Designing a minibinder against aspartate racemase

The surface that the binder covers on aspartate racemase centres on a helix at the end of the target sequence, where small and hydrophobic side chains sit among lysines, and extends over neighbouring helices and loops. The 88-residue binder meets it mainly with its first and third helices.

Target sequence: MIEETAKETRKGIPQIRKVGLLASIGVYKTKIYHRHFKKFNIEVISPGEKDKEEVMKVIYAIKAGDLSEEIKRNILKIAQKLIDKGAEAIIAGCTEIPLILKEGDVSVPIIDPTQILAKVAVQKAKI

Starting binder: SSEEEEEEEEEESLDEAAQKVYKSFMQFMPKRARRAARRQRREEEESEEEEEEEEAIEIEKFFEEIIKKLKDPRMREAYRIFMELILQ

The predicted pose of the binder on its target:
Amino acid sequence: MIEETAKETRKGIPQIRKVGLLASIGVYKTKIYHRHFKKFNIEVISPGEKDKEEVMKVIYAIKAGDLSEEIKRNILKIAQKLIDKGAEAIIAGCTEIPLILKEGDVSVPIIDPTQILAKVAVQKAKI
Amino acid sequence: SSEEEEEEEEEESLDEAAQKVYKSFMQFMPKRARRAARRQRREEEESEEEEEEEEAIEIEKFFEEIIKKLKDPRMREAYRIFMELILQ
Repeated sequence: MIEETAKETRKGIPQIRKVGLLASIGVYKTKIYHRHFKKFNIEVISPGEKDKEEVMKVIYAIKAGDLSEEIKRNILKIAQKLIDKGAEAIIAGCTEIPLILKEGDVSVPIIDPTQILAKVAVQKAKI
Repeated sequence: SSEEEEEEEEEESLDEAAQKVYKSFMQFMPKRARRAARRQRREEEESEEEEEEEEAIEIEKFFEEIIKKLKDPRMREAYRIFMELILQ
């Protein structure tokens, strides 16, 4: 998943150098995105510790069925902070994030690893 | 050139197929989230491991139903590969 995501990110945005990561606390701790993206010379920007906790709250709210504008505003604030730090795309590092954060909601592309896997699966099936 | 046009048409066909697979899964995701929330309200004794196993079973059943209805063998293979990648 993550290496395929990094490959497709470089392929789709050839000059990209920095991406912002929205994910669970466990994903940030493992640094799994950072390691795989480093192979492609792409820096992964994480939120500050307080904002990582807020991303977890958004994830749990979405799991509970809360797709309100309040929840959307909360995740948009964090995404914008990553963009302000130089993120040229936002990685939706949890399957819940694309349910509320859509293309066009921010000024940079949204990279969805699940959508990348769908593309990889179709390519492997030789459609 | 014609080679560039052929490559663009092939990518568009792949993108359409990929979008179909992705949208099928994303339509399933809200139903999964609501079921998890209802279980938490009724029983707070279920472990995270039990929840993960139940989710994997639900995902597998969802894709098995879609694959059964597909007539195109390449689309059947695409959904099967996608299911395997998601469940890893």

All structures and outcomes here are computed, and no binder has been made or tested. Each trial is compared with the current lead, initially the starting binder. Substituted residues always belong to the binder, and the residues they touch belong to the target.

Trial 1. Problem: Ala18, in the first helix, rests against the target's Lys119. What does Ala18 to Tyr do? Solution: Predicted binding is unchanged, and the lead stays. The ring also reaches Gln115, Ala118 and Val122, so there seems to be room here but little reward for filling it.

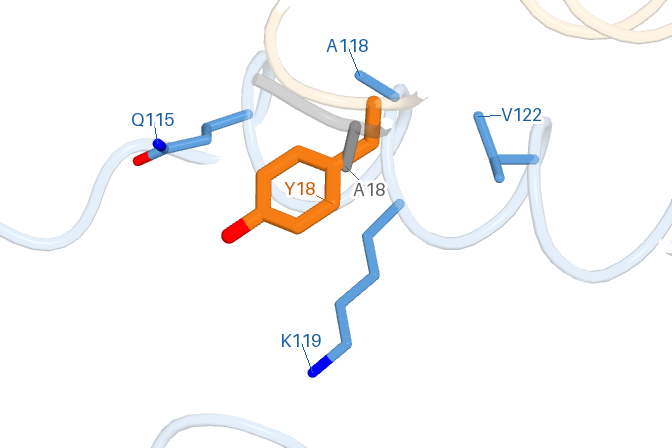
Ala18 to Tyr near Gln115, Ala118, Lys119 and Val122, with the old side chain gray, the new one orange and target residues blue. Only one of the repeated predictions is pictured each time, with dashes for its possible hydrogen bonds; the discussion ignores those that don't recur across predictions.

Trial 2. Problem: Leu85, in the third helix, touches the target's Leu117. How does Leu85 to Phe fare? Solution: It is predicted to be neutral and is not kept. Phenylalanine adds contact with Val120, Ala121 and Lys124, but leucine may already supply enough hydrophobic cover.

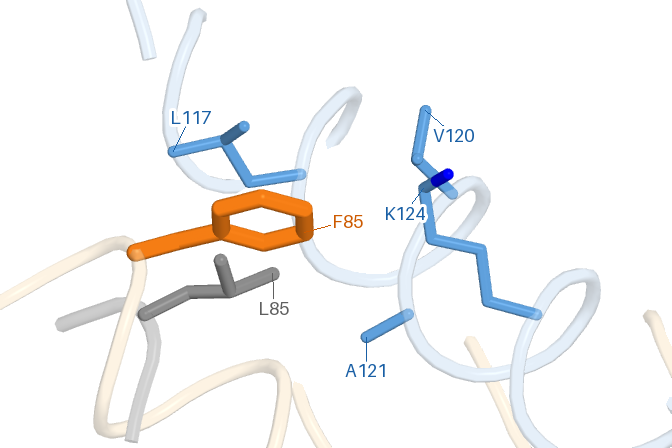
Leu85 to Phe near the target's Leu117, Val120, Ala121 and Lys124.

Trial 3. Problem: Met26, in the first helix, lies against the target's Pro98 and Leu99. What follows from Met26 to Thr? Solution: The variant comes out level in the prediction, leaving the lead in place. Short threonine makes no lasting target contact, which suggests that methionine contributes little.

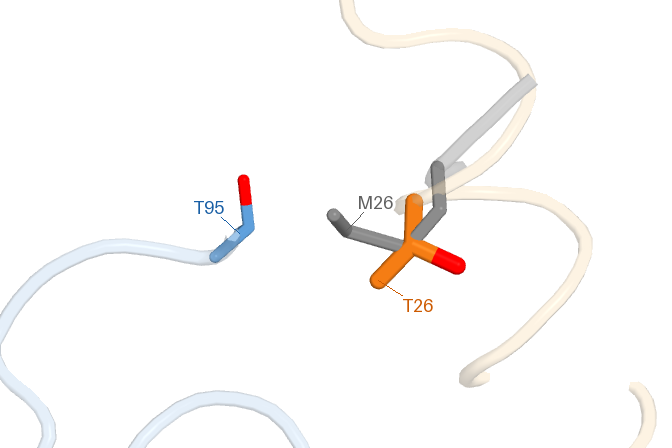
Met26 to Thr near the target's Thr95, with the old binder laid onto the new pose.

Trial 4. Problem: Arg34, further along that helix, only grazes the target's Lys63. Does Arg34 to Ala matter? Solution: Predicted binding is unchanged, so arginine stays. Alanine has no consistent partner, and this position is probably too peripheral to count.

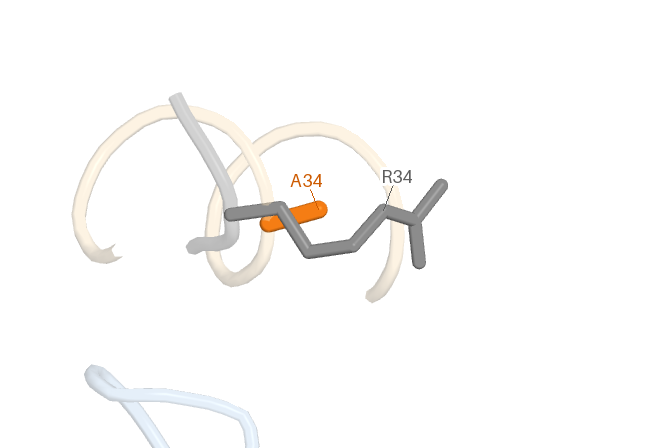
Arg34 to Ala, with no target residue close enough to draw.

Trial 5. Problem: Tyr22, in the first helix, hydrogen-bonds to the target's Asp112 and lies against Thr114 and Gln115. In the third, Ala78 meets Val122, and Phe82 covers Thr114, Leu117 and Ala118. What happens with Tyr22 to Glu, Ala78 to Val and Phe82 to Met? Solution: Predicted binding is greatly reduced, and the set is dropped. The binder cannot be placed reliably. Losing the aromatic rings, putting a negative charge near Asp112 or crowding Val122 could each contribute.

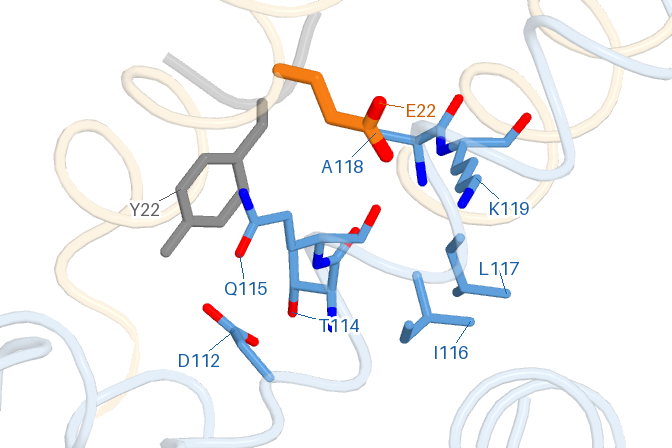
Tyr22 to Glu near the target's Asp112, Thr114 and Gln115, with the variant laid onto the earlier design's pose.

Trial 6. Problem: Leu14, early in the first helix, touches the target's Val122 and Ile127, Met75 in the third meets Ile127, and Phe82 covers Thr114, Leu117 and Ala118. How do Leu14 to Trp, Met75 to Trp and Phe82 to Thr fare? Solution: This is a far poorer predicted binder and is discarded. Again no dependable pose emerges. Phe82 is replaced here and in trial 5, hinting that its ring matters, though the bulky tryptophans could also be responsible.

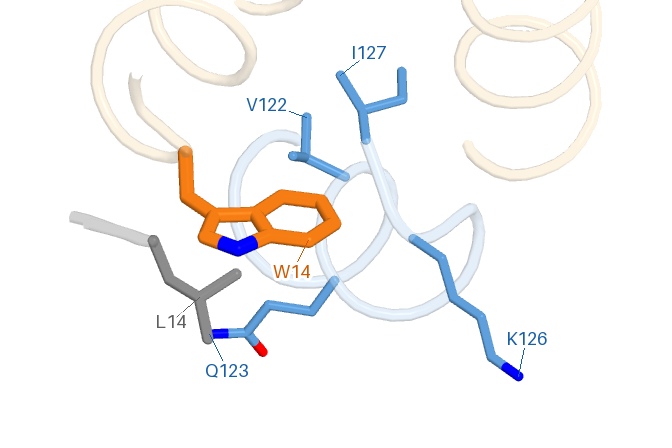
Leu14 to Trp near the target's Val122, Gln123, Lys126 and Ile127.

Trial 7. Problem: Leu14 touches the target's Val122 and Ile127, Tyr22 bonds to Asp112, and Ala37, in the first helix, sits against Ala64. What of Leu14 to Tyr, Tyr22 to Leu and Ala37 to Phe? Solution: The set is predicted to be deleterious and is not kept. Tyr14 retains its neighbours and bonds to the Ile127 backbone, while Phe37 only brushes Ala64. Leu22 still meets Thr114 and Gln115 but has no hydroxyl for Asp112, a plausible though unisolated cause.

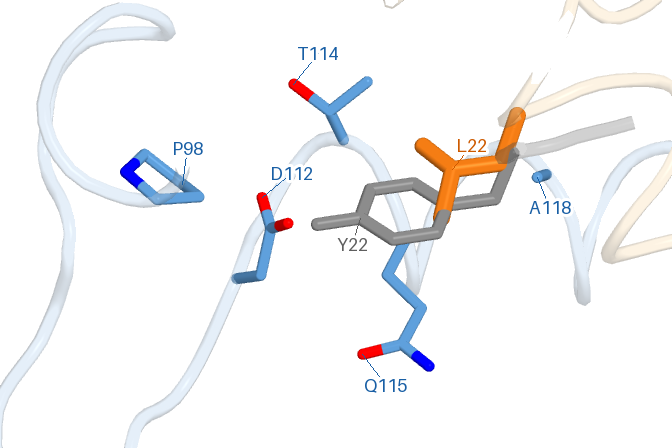
Tyr22 to Leu near the target's Asp112, Thr114 and Gln115.

Trial 8. Problem: Ala17 touches the target's Val122 and Ile127, Arg34 grazes Lys63, and Arg74, in the third helix, meets Ile127 and bonds to the Lys126 backbone. What do Ala17 to Tyr, Arg34 to Glu and Arg74 to Trp do? Solution: Predicted binding is unchanged, and the lead holds. Tyr17 keeps only Val122, and Glu34 finds no partner. Trp74 bonds to the Val122 backbone and lies against Ala125 and Lys126, while the binder's Glu10 gains a salt bridge to Lys126. These gains may simply offset lost contact with Ile127.

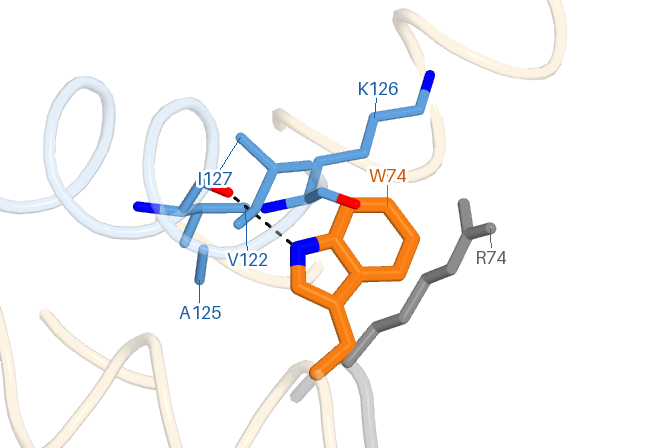
Arg74 to Trp near the target's Val122, Ala125, Lys126 and Ile127.

Trial 9. Problem: Pro30, within the first helix, rests on the target's Leu99. What does Pro30 to Leu do? Solution: The variant comes out far ahead in the prediction and becomes the current lead. Leucine only brushes Leu67 and Leu99, but the binder's Ala36 now meets Ala64, and Ala37 forms a backbone hydrogen bond with it. Proline lacks the amide hydrogen that a helix needs, so removing it probably lets this stretch settle against the target.

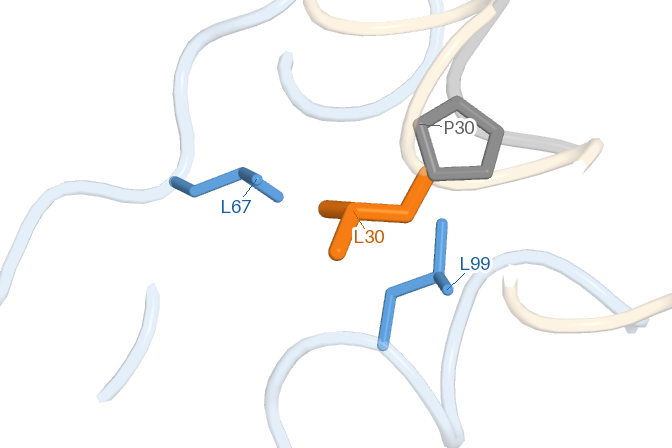
Pro30 to Leu near the target's Leu67 and Leu99.

Trial 10. Problem: Ala37 now bonds to the target's Ala64 and touches Gly65. How does Ala37 to Gly fare? Solution: It is predicted to be neutral, so alanine stays. Contact with Gly65 goes, but the hydrogen bond survives, since it needs only backbone atoms.

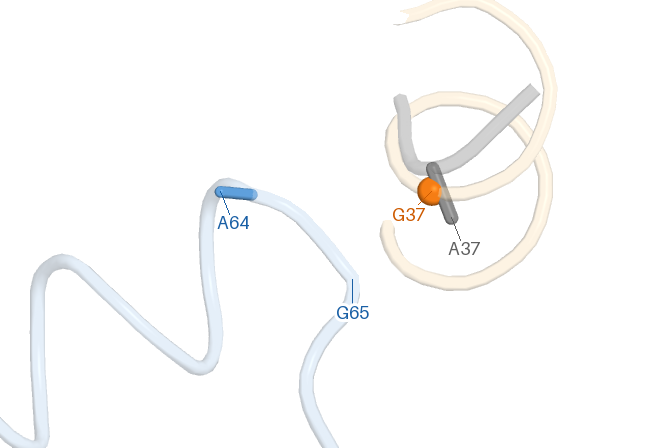
Ala37 to Gly near the target's Ala64 and Gly65.

Trial 11. Problem: Glu77, in the third helix, leans on the target's Ala125. What follows from Glu77 to Asp? Solution: Predicted binding is unchanged, as is the lead. The shorter acid scarcely reaches Ala125, suggesting that glutamate's contact is worth little.

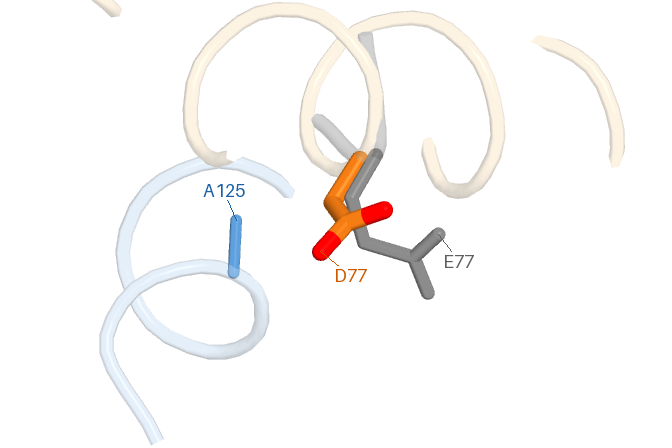
Glu77 to Asp near the target's Ala125.

Trial 12. Problem: Ala18 touches the target's Ala118 and Lys119, Arg74 now skims Ala125, and Ala78 faces Val122. What happens with Ala18 to Val, Arg74 to Lys and Ala78 to His? Solution: The variant comes out behind in the prediction and is dropped. Val18 adds Val122, Lys74 bonds to the Ala125 backbone, and His78 meets Val122 and Ala125. These contacts do not explain the loss. Since positions 18 and 74 accept other changes, a bulky, polar histidine against hydrophobic Val122 is the likeliest suspect.

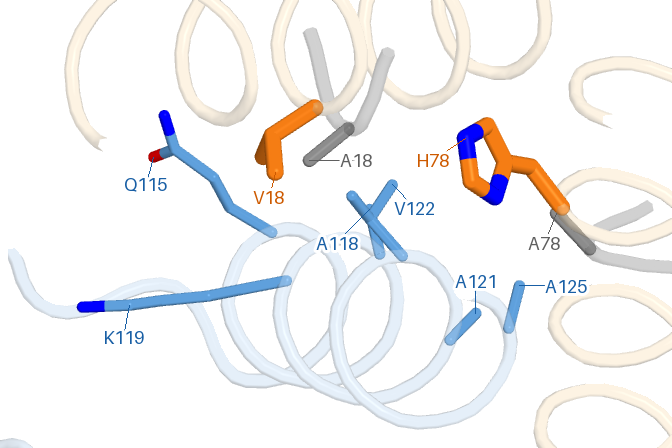
Ala18 to Val and Ala78 to His near the target's Ala118, Lys119, Val122 and Ala125.

Trial 13. Problem: Leu14 touches the target's Val122, Gln123 and Lys126, Met26 meets Pro98 and Leu99, and Ile81, in the third helix, covers Ala121, Lys124 and Ala125. What of Leu14 to Phe, Met26 to Lys and Ile81 to Trp? Solution: The set is predicted to be neutral and is not kept. Phe14 loses Lys126, Trp81 loses Ala125, and Lys26 approaches the like-charged Lys102. New contacts from the binder's Met29 to Thr95 and Glu96 may compensate.

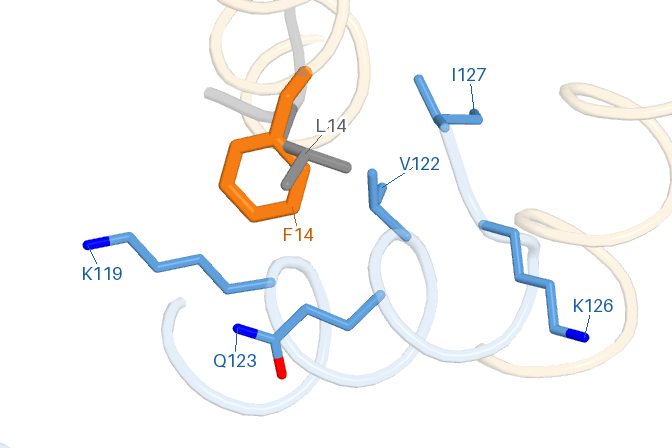
Leu14 to Phe near the target's Val122, Gln123 and Lys126.

Trial 14. Problem: Ser13, in a loop, hydrogen-bonds to the target's Lys126, Ala18 touches Ala118 and Lys119, and Ile86, in the third helix, grazes Thr114 and Leu117. How do Ser13 to Pro, Ala18 to Leu and Ile86 to Val fare? Solution: Predicted binding is unchanged, and the lead stands. Pro13 gives up the bond and skims Ile127, Leu18 keeps the same partners, and Val86 brushes only Leu117. The serine's bond appears dispensable in this combination.

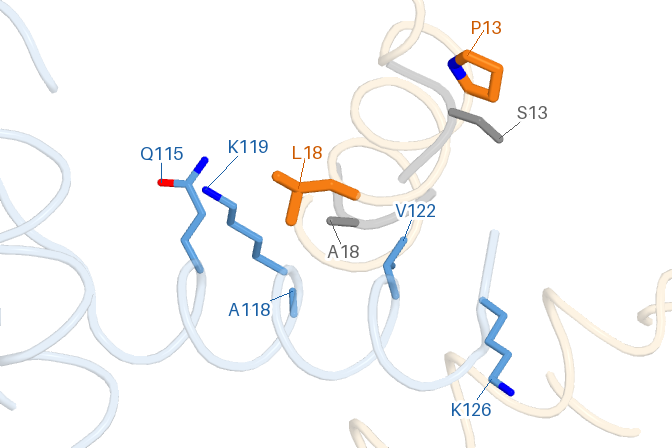
Ala18 to Leu and Ser13 to Pro near the target's Ala118, Lys119, Val122 and Lys126.

Trial 15. Problem: Ala37 sits by the target's Gly65, bonded to Ala64. What does Ala37 to Gln do? Solution: The variant ties with the lead in the prediction and is set aside. Glutamine keeps both contacts and adds a hydrogen bond to the Gly65 backbone, which may merely replace one to water.

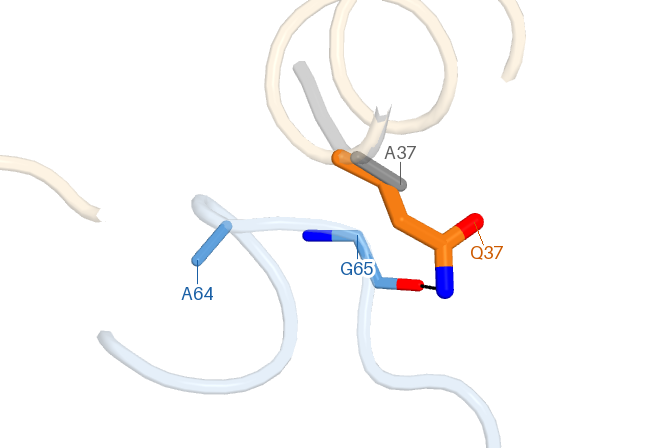
Ala37 to Gln near the target's Ala64 and Gly65.

Trial 16. Problem: With the same alanine beside the target's Ala64 and Gly65, what about Ala37 to Leu? Solution: This too is predicted to be neutral and is not kept. Leucine touches Gly65 but the bond to Ala64 disappears, so that bond alone is unlikely to explain trial 9.

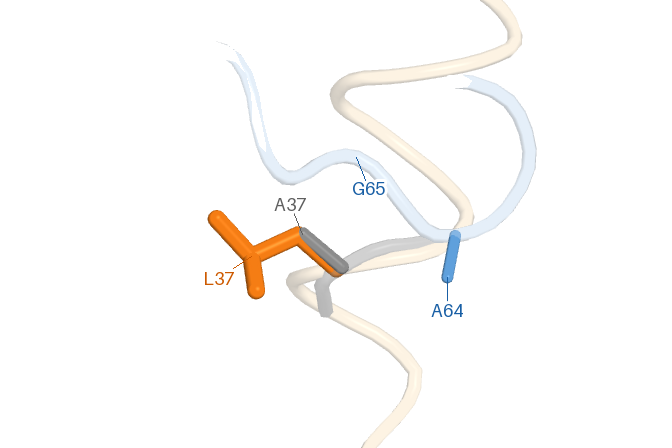
Ala37 to Leu near the target's Ala64 and Gly65.

Trial 17. Problem: Val21, in the first helix, rests on the target's Ala118. Does Val21 to Ile make a difference? Solution: Predicted binding is unchanged, so valine stays. Isoleucine meets the same alanine, and its extra carbon apparently adds nothing useful.

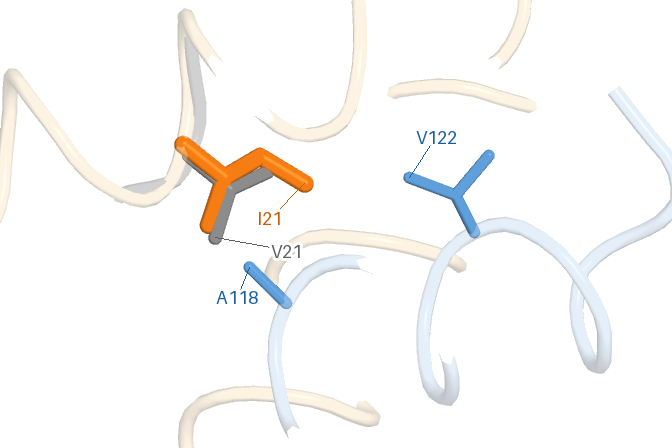
Val21 to Ile near the target's Ala118 and Val122.

Trial 18. Problem: Leu14 touches the target's Val122, Gln123 and Lys126, Met26 meets Pro98 and Leu99, and Glu77 leans on Ala125. What follows from Leu14 to Pro, Met26 to Gln and Glu77 to Arg? Solution: The variant is a better predicted binder and becomes the current lead. Pro14 and Gln26 touch the target only lightly, while Arg77 keeps Ala125 and hydrogen-bonds to its backbone. Arginine may suit the exposed carbonyls at the end of the target helix, and proline is often comfortable at a helix's start, but no substitution can be credited alone.

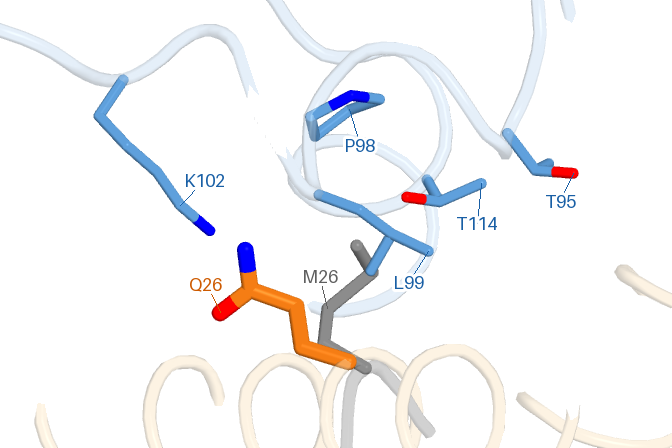
Met26 to Gln near the target's Pro98, Leu99 and Lys102.

Trial 19. Problem: Pro73, in the third helix, has no regular target contact. What does Pro73 to Arg do? Solution: It is predicted to be neutral, and proline stays. Arginine finds no partner either. Unlike Pro30, this proline lies near its helix's start, where it probably causes little strain.

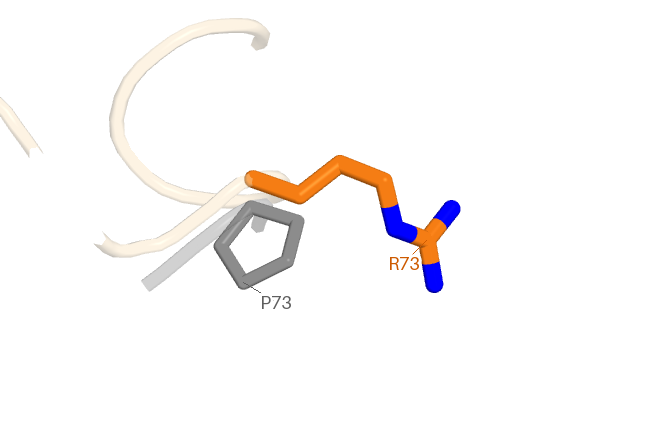
Pro73 to Arg, with no target residue close enough to draw.

The best design overall comes from trial 18 and carries Pro30 to Leu, Leu14 to Pro, Met26 to Gln and Glu77 to Arg. It is a far better predicted binder than the start, with a confidently modelled interface.

Final binder: SSEEEEEEEEEESPDEAAQKVYKSFQQFMLKRARRAARRQRREEEESEEEEEEEEAIEIEKFFEEIIKKLKDPRMRRAYRIFMELILQ

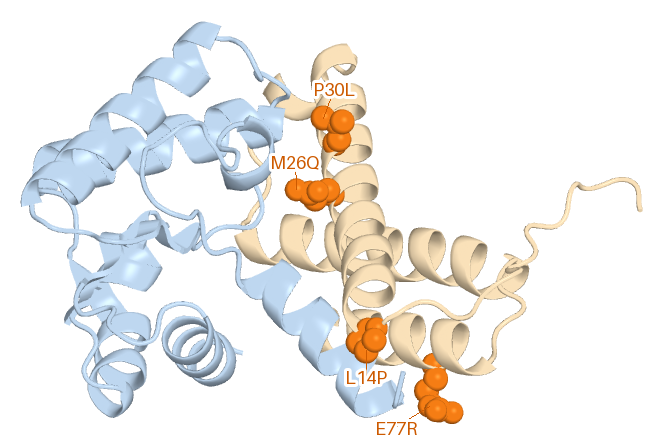
The final complex, with the target pale blue, the binder pale orange and side chains that differ from the start as orange spheres.

The predictions favor hydrophobic cover along the target's last helix: the binder's Val21 on Ala118, Phe82 on Leu117 and Ala118, Ile81 and Leu85 around Ala121, and a small residue at 78 facing Val122. They also favor Tyr22, whose hydroxyl reaches the target's Asp112. The evidence for positions 22, 78 and 82 comes from combined substitutions, but every variant altering one of them comes out behind in the prediction, so such changes are best avoided.

The clearest predicted gain comes from leucine in place of proline at binder position 30, in the stretch that carries Phe25 and Met29 against the target's Thr95 and Ala36 against Ala64. Arg77 near the target's Ala125 is favored alongside Pro14 and Gln26. Extra bulk at binder positions 18, 21, 37 and 85 brings no predicted benefit, so an uninterrupted first helix appears to matter more than additional contacts.